The starting design is a nanobody that rests all three CDR loops and part of its framework against a DUF4296 domain-containing protein from Rikenella. Structures and binding outcomes alike come from computer prediction, with nothing measured in the lab.

Target sequence: MTISFRKWFMLACAGIVSLSFTGCDDKNKEQNYLYTIGIEDYQYSSVGSGIDLFGPLTYLESLKIPSNLSVTSTNREDADAQAVARFDTEMAKIDADRLNTYSHYYFRYVLTSVERQQTIAQKEFGTK

Starting nanobody: EVQLVESGGGLVQAGGSLRLSCVASGITISNAFLAWYRQPPGNERDWVATIFGNLKLYADSVKGRFTVSRDNAKNTLYLQMNSLEPEDTATYYCWDHRTDIWGQGTLVTVSS

Here is the predicted structure of the unmutated complex.
């Protein structure tokens, strides 16, 4: 168990419900599970004479992919499965044909569990 | 109405540090595509840093010295500027890509 997990647990309990520690034996109790969606290893090269400072980011912004997800569920495995399903739906918005104007691009979308501070899904776009 | 208001500029000695703030209203910055630009006296406005979700990008001239960040609860974008050089003297602006709105700017003067 990492120090980030203990820090997150304290923040979730201290900020919202002070009694959540005392009721932890009810496995059917619904909880909010938090995730982030972010971009890692971003690279691109333009073709032609122009400099496109932001490259694919303008297109990616237009897709309105959320940076945060909250999933309500009674258990973490179900919450992770729902988060992955939503992540896959969001990734399906990305049309590679819209990126063909770049001679080289690479980026990786990453779904991260906030509680565990670890990647639970990812999808690569382009080539390194 | 969308508004961006920069603050935190001032006079600082070379090697010093400043933190700039950009308070946003009328937009939610958590998913926003935001940037810092600067305009040195008598020159064009130059890109400094961008934040988009977790992605942070920097101009080569500021890499390792400047850090962009945000506080979603305060709806505020930050630029931490360390190891300042006289060449960093400029008016600094925050900018929202979606709305093309600029702040009024905050002046940073780095003296040798």
């Amino acid at each position: 168990m990492t120090i980030s997990f203990r820090k997150w647990f304290m923040l979730a309990c201290a900020g919202i419900v002070s009694l959540s520690f005392t009721g932890c034996d009810d496995k059917n109790k619904e909880q909010n599970y938090l995730y982030t969606i972010g971009i890692e290893d971003y690279q691109y090269s333009s073709v032609g004479s122009g400099i496109d400072l932001f490259g694919p980011l303008t297109y990616l912004e237009s897709l309105k992919i959320p940076s945060n997800l909250s999933v309500t569920s009674t258990n973490r495995e179900d919450a992770d499965a729902q988060a992955v399903a939503r992540f896959d739906t969001e990734m399906a918005k990305i049309d590679a044909d819209r990126l063909n104007t770049y001679s080289h691009y690479y980026f990786r979308y990453v779904l991260t569990s906030v509680e565990r501070q670890q990647t639970i899904a990812q999808k690569e776009f382009g080539t390194k | 109405e969308v508004q961006l208001v920069e603050s935190g500029g001032g006079l600082v000695q070379a090697g010093g540090s400043l933190r700039l703030s950009c308070v946003a209203s009328g937009i939610t910055i958590s998913n926003a595509f935001l940037a810092w630009y600067r305009q040195p006296p008598g020159n064009e406005r130059d890109w400094v840093a961008t934040i988009f979700g977790n992605l942070k990008l920097y101009a080569d001239s500021v890499k390792g010295r400047f850090t962009v960040s945000r506080d979603n609860a305060k709806n505020t974008l930050y630029l931490q500027m360390n190891s300042l050089e006289p060449e960093d003297t400029a008016t600094y602006y925050c900018w929202d890509h979606r709305t093309d709105i600029w702040g009024q700017g905050t002046l940073v003067t780095v003296s040798s």

Residues are numbered sequentially along each chain, not by an antibody scheme. The binder's Phe33, Trp47, Phe52, Leu55 and Trp95 cover a largely hydrophobic patch that includes target Ile39, Tyr42, Phe54 and Leu57. Around it, binder Ser30 and Asn31 hydrogen-bond to target Ser67, binder Asn54 to the backbone of target Ile39, and binder His97 to target Glu61. Each mutant alters the running best nanobody, initially this one.

What does Phe52Ile do in CDR2, where the phenyl ring lies against target Ile39, Leu57, Leu60 and Glu61? Predicted binding is reduced, and Phe52 stays. The mutant cannot be placed reliably on the target, but a smaller, branched side chain probably fails to span the same surface.

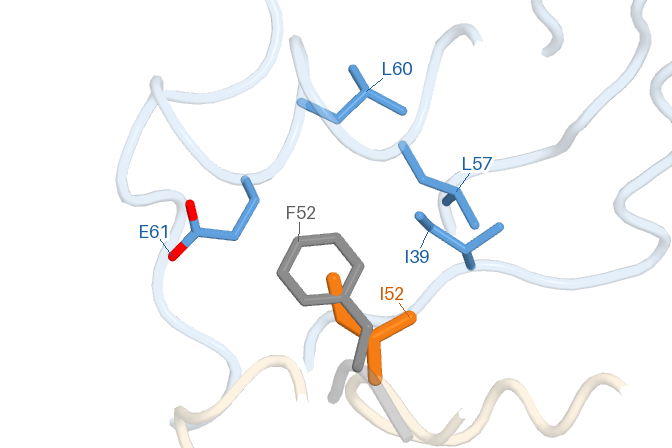
Phe52Ile is shown with the old side chain in gray, the new one in orange, and target Ile39, Leu57, Leu60 and Glu61 in blue. The close-ups each come from a single predicted structure, whose polar contacts are dashed; a bond that most other predictions lack is treated as absent in the text.

How does Leu57Phe fare, given that this framework leucine touches target Tyr42? It scores below the starting design and is dropped. Its binding geometry is uncertain, so the contacts offer no explanation.

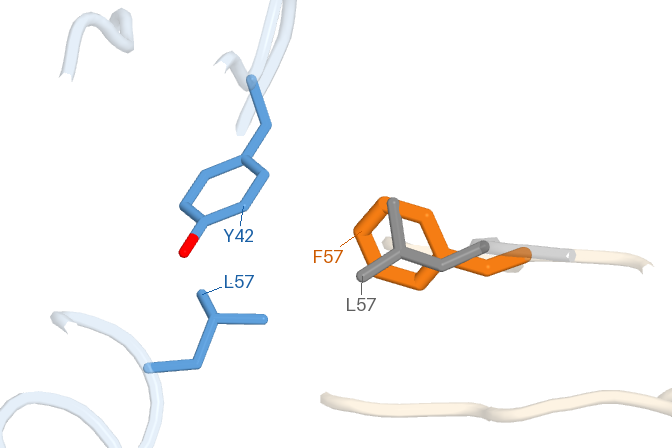
Binder Leu57Phe appears beside target Tyr42 and Leu57.

What happens with Leu55Gly, at a CDR2 position nestled against target Ile39, Tyr42 and Leu57? The change is predicted to be severely damaging. No dependable arrangement emerges; glycine presumably removes hydrophobic contact and may also loosen the loop.

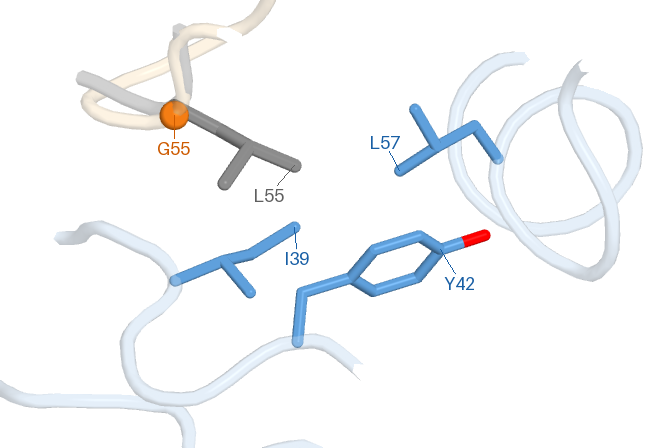
Leu55Gly is overlaid on the earlier design's pose, with target Ile39, Tyr42 and Leu57.

What about Asn31Asp/Gly53Asn? Asn31 in CDR1 hydrogen-bonds to the backbone and side chain of target Ser67, while Gly53 in CDR2 makes no lasting contact. Predicted binding is improved, and this mutant becomes the running best. Asp31 keeps the bonds to target Ser67, and Asn53 adds one to the backbone of target Ile37, although binder Leu57 leaves target Tyr42. The added bond to a target strand is a plausible source of the gain, but neither change is tested alone.

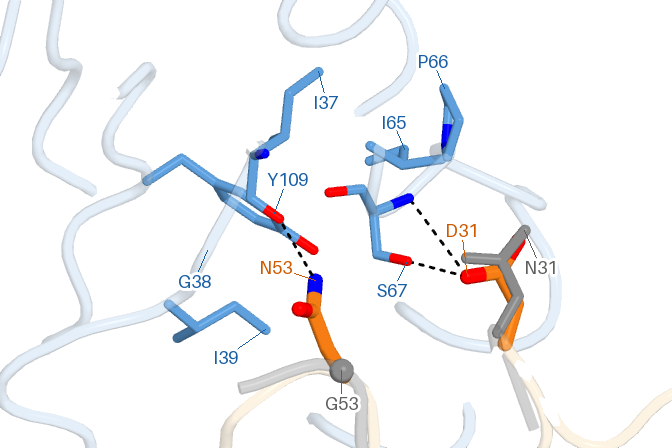
Asn31Asp/Gly53Asn is shown with target residues including Ile37, Gly38, Ile39 and Ser67.

How does Asp31Ser/Asn54Asp compare? Asp31 bonds to target Ser67, while Asn54 lies against target Gly38 and Ile39 and bonds to the latter's backbone. The predicted effect is strongly negative, and the pair is discarded. With no trustworthy pose, the cause is open. One possibility is that Asp54 cannot donate a hydrogen bond as asparagine can, though Ser31 may contribute.

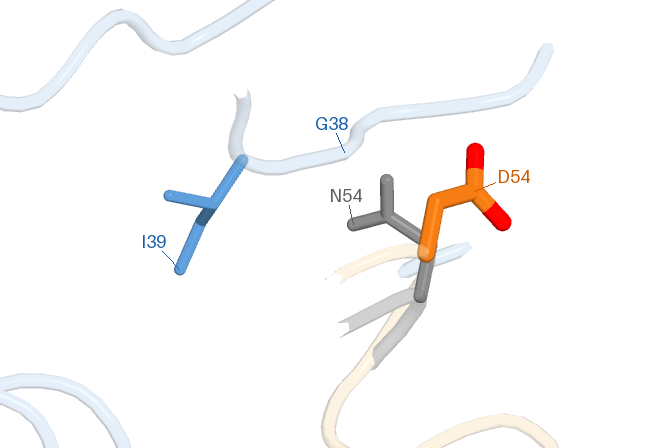
The Asn54Asp change appears next to target Gly38 and Ile39.

What follows from Asn54Tyr/Leu55Trp? It replaces the same asparagine along target Gly38 and Ile39, plus the leucine touching target Ile39, Tyr42 and Leu57. The mutant scores far below the running best. Its placement is unresolved, but adjacent large aromatics may be more than this stretch of CDR2 can fit against the target.

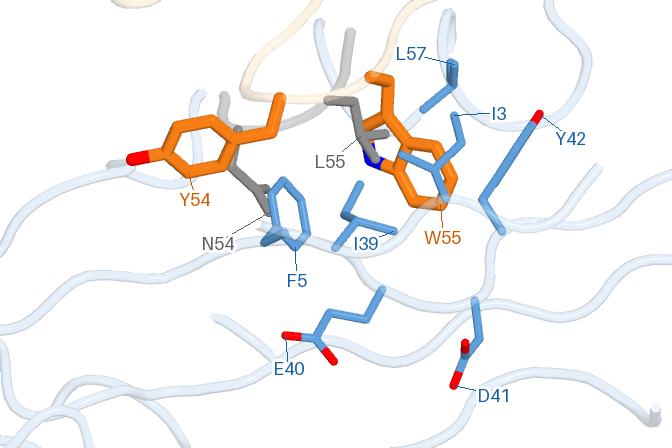
Asn54Tyr/Leu55Trp is drawn with target residues including Ile39, Glu40, Tyr42 and Leu57.

What is the effect of Phe33Asp in CDR1, whose ring meets target Phe54, Leu57, Thr58 and Glu61? It is predicted to be highly deleterious. The new contacts cannot be assigned, but aspartate would give up hydrophobic surface and probably bring a negative charge near target Glu61.

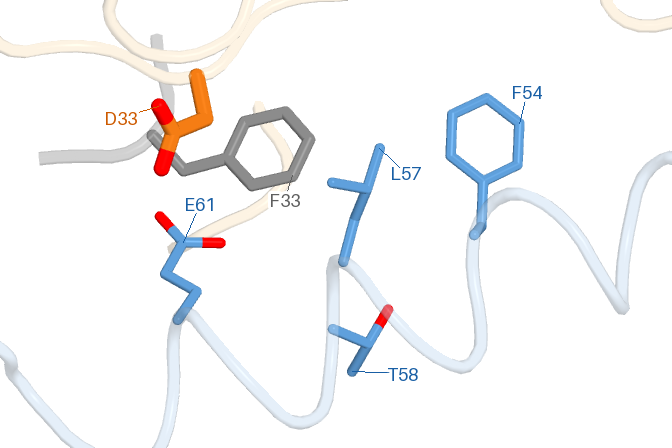
Phe33Asp is shown among target Phe54, Leu57, Thr58 and Glu61.

Where does Phe52Tyr/Asn53Ser land? Phe52 contacts target Ile39, Leu57, Leu60 and Glu61, and Asn53 bonds to the backbone of target Ile37. Predicted binding is reduced, so neither change is kept. Tyr52 retains the ring's contacts except for target Leu60, while Ser53 only grazes target Ile37, Gly38 and Ser67. Either the diminished packing or the missing backbone bond could be responsible.

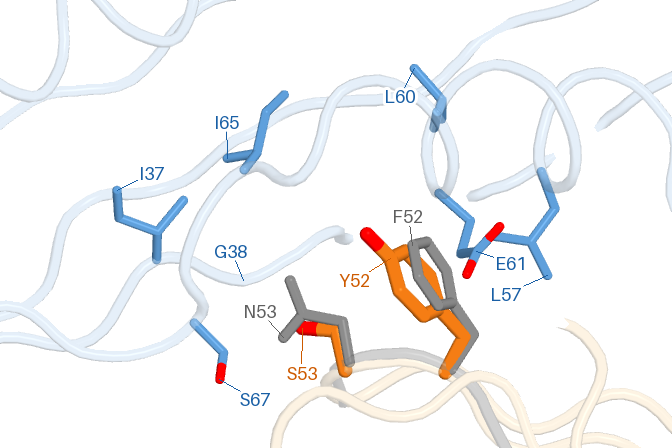
Phe52Tyr/Asn53Ser appears with target residues including Ile37, Gly38, Leu57, Leu60 and Glu61.

And Phe33Leu, which puts an aliphatic side chain where the ring meets target Phe54, Leu57, Thr58 and Glu61? This change is predicted to be advantageous and joins the running best. Leu33 touches the same residues and adds a hydrogen bond from its own backbone to target Glu61. Leucine may let the loop settle against the target helix in this design, even though binder Asp96 now sits near the like-charged target Glu61.

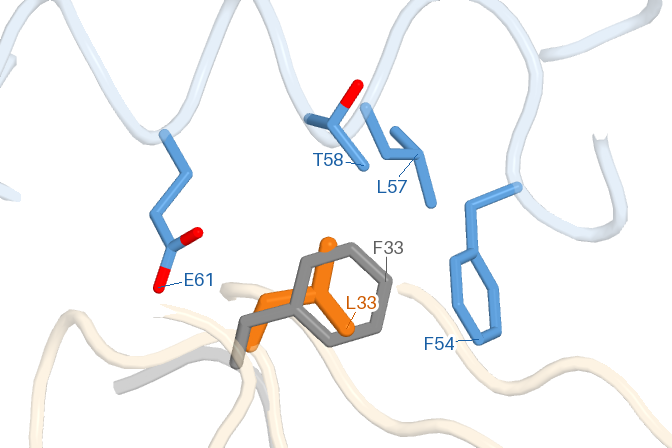
Phe33Leu is drawn against target Phe54, Leu57, Thr58 and Glu61.

What does Asp31Met do at the position that hydrogen-bonds to target Ser67? Predicted binding is essentially unchanged, and the running best keeps Asp31. Met31 gives up those bonds and rests on target Lys64, suggesting that they are either dispensable or offset by the new contact.

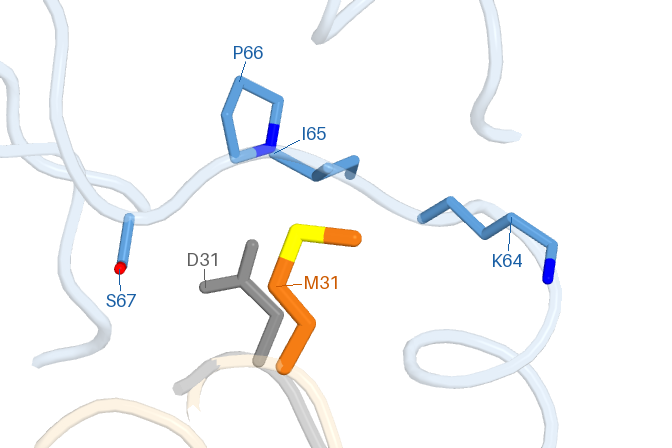
Asp31Met is shown alongside target Lys64, Ile65, Pro66 and Ser67.

How does Ala32Glu/Leu33Tyr turn out? Ala32 only brushes target Glu61, while Leu33 bonds to it through the backbone and packs against it and target Phe54, Leu57 and Thr58. Predicted binding is greatly reduced. Glu32 brings its negative charge close to target Glu61, and Tyr33 keeps the backbone bond but loses target Phe54 and Thr58. Binder Trp95 also loses target Phe54, and binder Arg98 approaches target Lys64. Charge repulsion and disturbed packing probably both matter, though the changes cannot be judged separately.

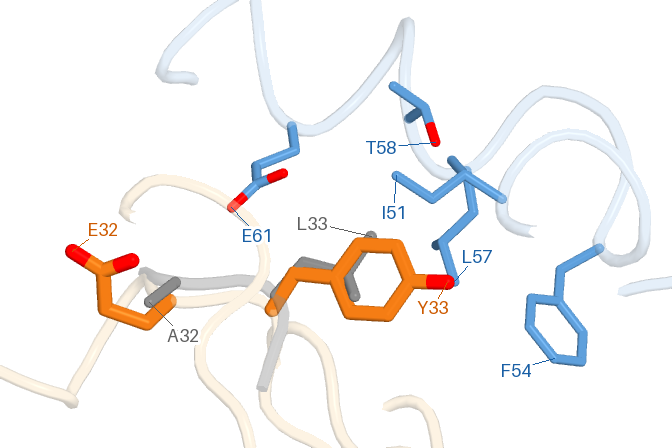
Ala32Glu/Leu33Tyr appears with target residues including Phe54, Leu57, Thr58 and Glu61.

What comes of Leu55Val, now that this leucine touches target Ile39 and Tyr42? The predicted effect is positive, and Val55 is carried forward. Valine keeps those contacts and reaches target Leu57. Binder Asn53 now lies against target Gly38 and Ile39 and bonds to the latter's backbone, while binder Asn54 leaves target Gly38. A compact hydrophobic residue seems to seat CDR2 better while preserving packing that glycine cannot supply.

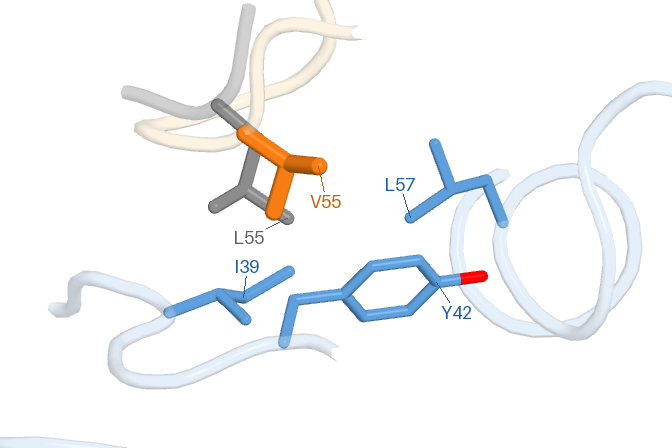
Leu55Val is shown with target Ile39, Tyr42 and Leu57.

What if Leu33Phe restores the original ring, replacing the leucine against target Phe54, Leu57, Thr58 and Glu61? The change is predicted to be neutral, and Leu33 stays. Phe33 touches the same residues without the backbone bond. Among other shifts, binder Trp95 loses target Phe54, while binder His97 packs against target Glu61 and binder Asp96 moves away from it. These effects may cancel, and leucine's earlier advantage appears to depend on the surrounding sequence.

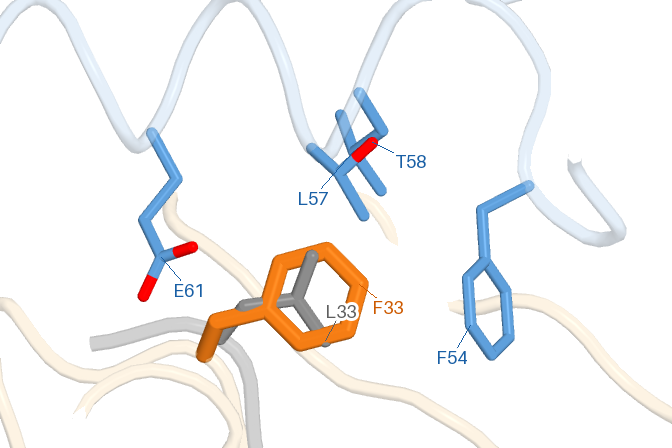
Leu33Phe appears among target Phe54, Leu57, Thr58 and Glu61.

How does Leu33Arg behave in that same site, formed by target Phe54, Leu57, Thr58 and Glu61? It scores far below the running best. Arg33 forms a salt bridge with target Glu61 and a hydrogen bond to target Thr58, but no longer touches target Phe54. Binder Trp47 also loses target Leu53, and binder Leu57 loses target Tyr42 and Leu57. The polar gains apparently cannot repay the lost hydrophobic packing.

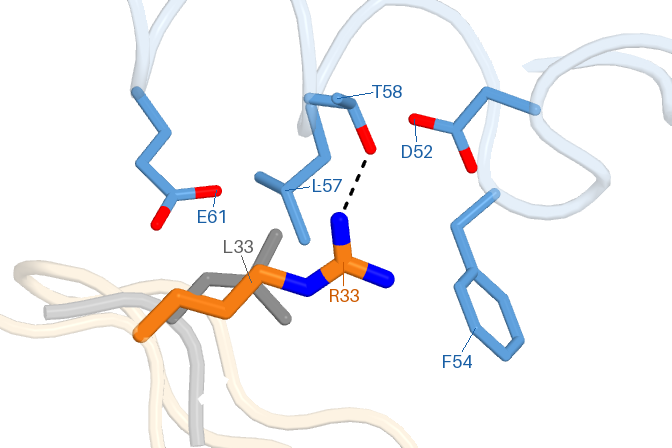
Leu33Arg is drawn with target Asp52, Phe54, Leu57, Thr58 and Glu61.

What does Asn54Met do, with this asparagine now hydrogen-bonded to target Glu40? It is predicted to be tolerated, without a gain, so Asn54 remains. Met54 rests against target Gly38 instead, perhaps an even trade of a polar contact for a nonpolar one.

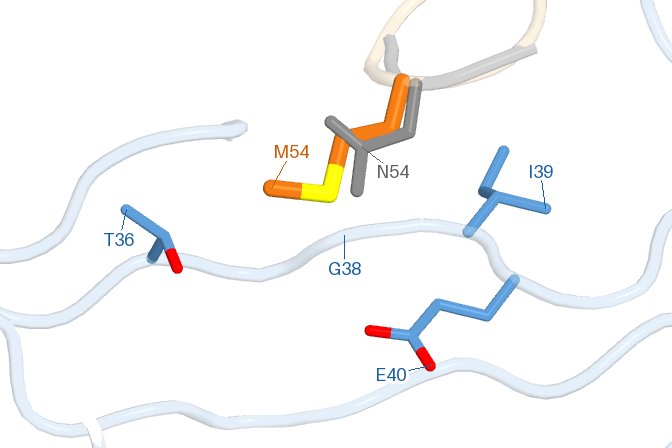
Asn54Met is shown beside target Thr36, Gly38, Ile39 and Glu40.

What is the result of Thr50Glu/Asn53Asp? Thr50 touches target Phe54, and Asn53 lies along target Gly38 and Ile39, bonding to the target backbone at Ile37 and Ile39. The predicted effect is negative, and the running best stands. Glu50 still touches target Phe54, but Asp53 loses the bond to target Ile37, and binder Asp31 loses its bond to the backbone of target Ser67. Likely costs are a charge beside a hydrophobic ring and the loss of the amide donor, in unknown proportion.

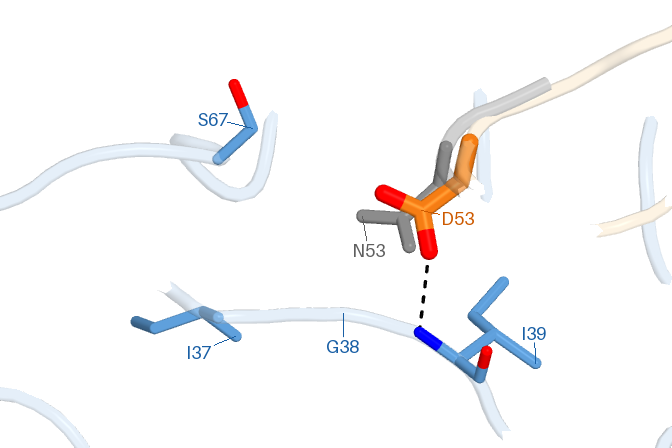
The Asn53Asp change appears with target Ile37, Gly38, Ile39 and Ser67.

Which design is best overall? The one carrying Asn31Asp/Phe33Leu/Gly53Asn/Leu55Val scores far above the start and has a confidently predicted interface.

Its sequence: EVQLVESGGGLVQAGGSLRLSCVASGITISDALLAWYRQPPGNERDWVATIFNNVKLYADSVKGRFTVSRDNAKNTLYLQMNSLEPEDTATYYCWDHRTDIWGQGTLVTVSS

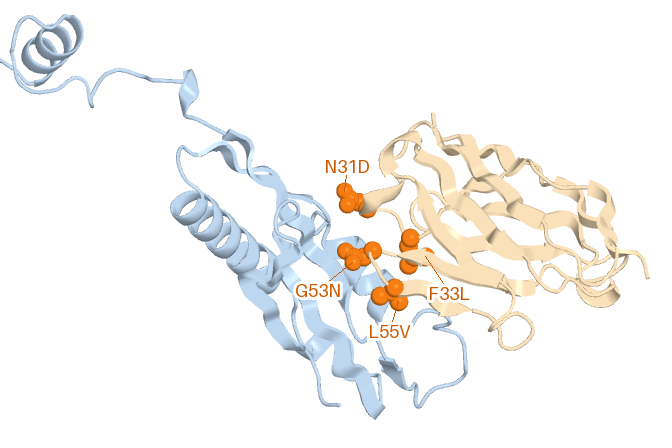
The whole final complex shows the target in pale blue and the binder in pale orange, with side chains that differ from the start as orange spheres.

What does this target want from a binder? The predictions favor hydrophobic coverage of target Ile39, Tyr42, Phe54 and Leu57. On the binder, that means leucine or phenylalanine at 33, phenylalanine at 52, a compact valine at 55 and leucine at 57, supported by Trp47, Thr50 and Trp95. At the rim they favor hydrogen bonding, notably from binder Asn53 to the target strand at Ile37 and Ile39. Binder Ser30 and His97 also supply bonds, though neither is varied, and positions 31 and 54 each tolerate methionine.

The predictions disfavor either charge at binder position 33, glycine at 55, isoleucine at 52 and phenylalanine at 57. On the less direct evidence of paired changes, they also argue against acidic residues at 32, 50, 53 and 54, tyrosine at 33 or 52, and bulky aromatics together at 54 and 55.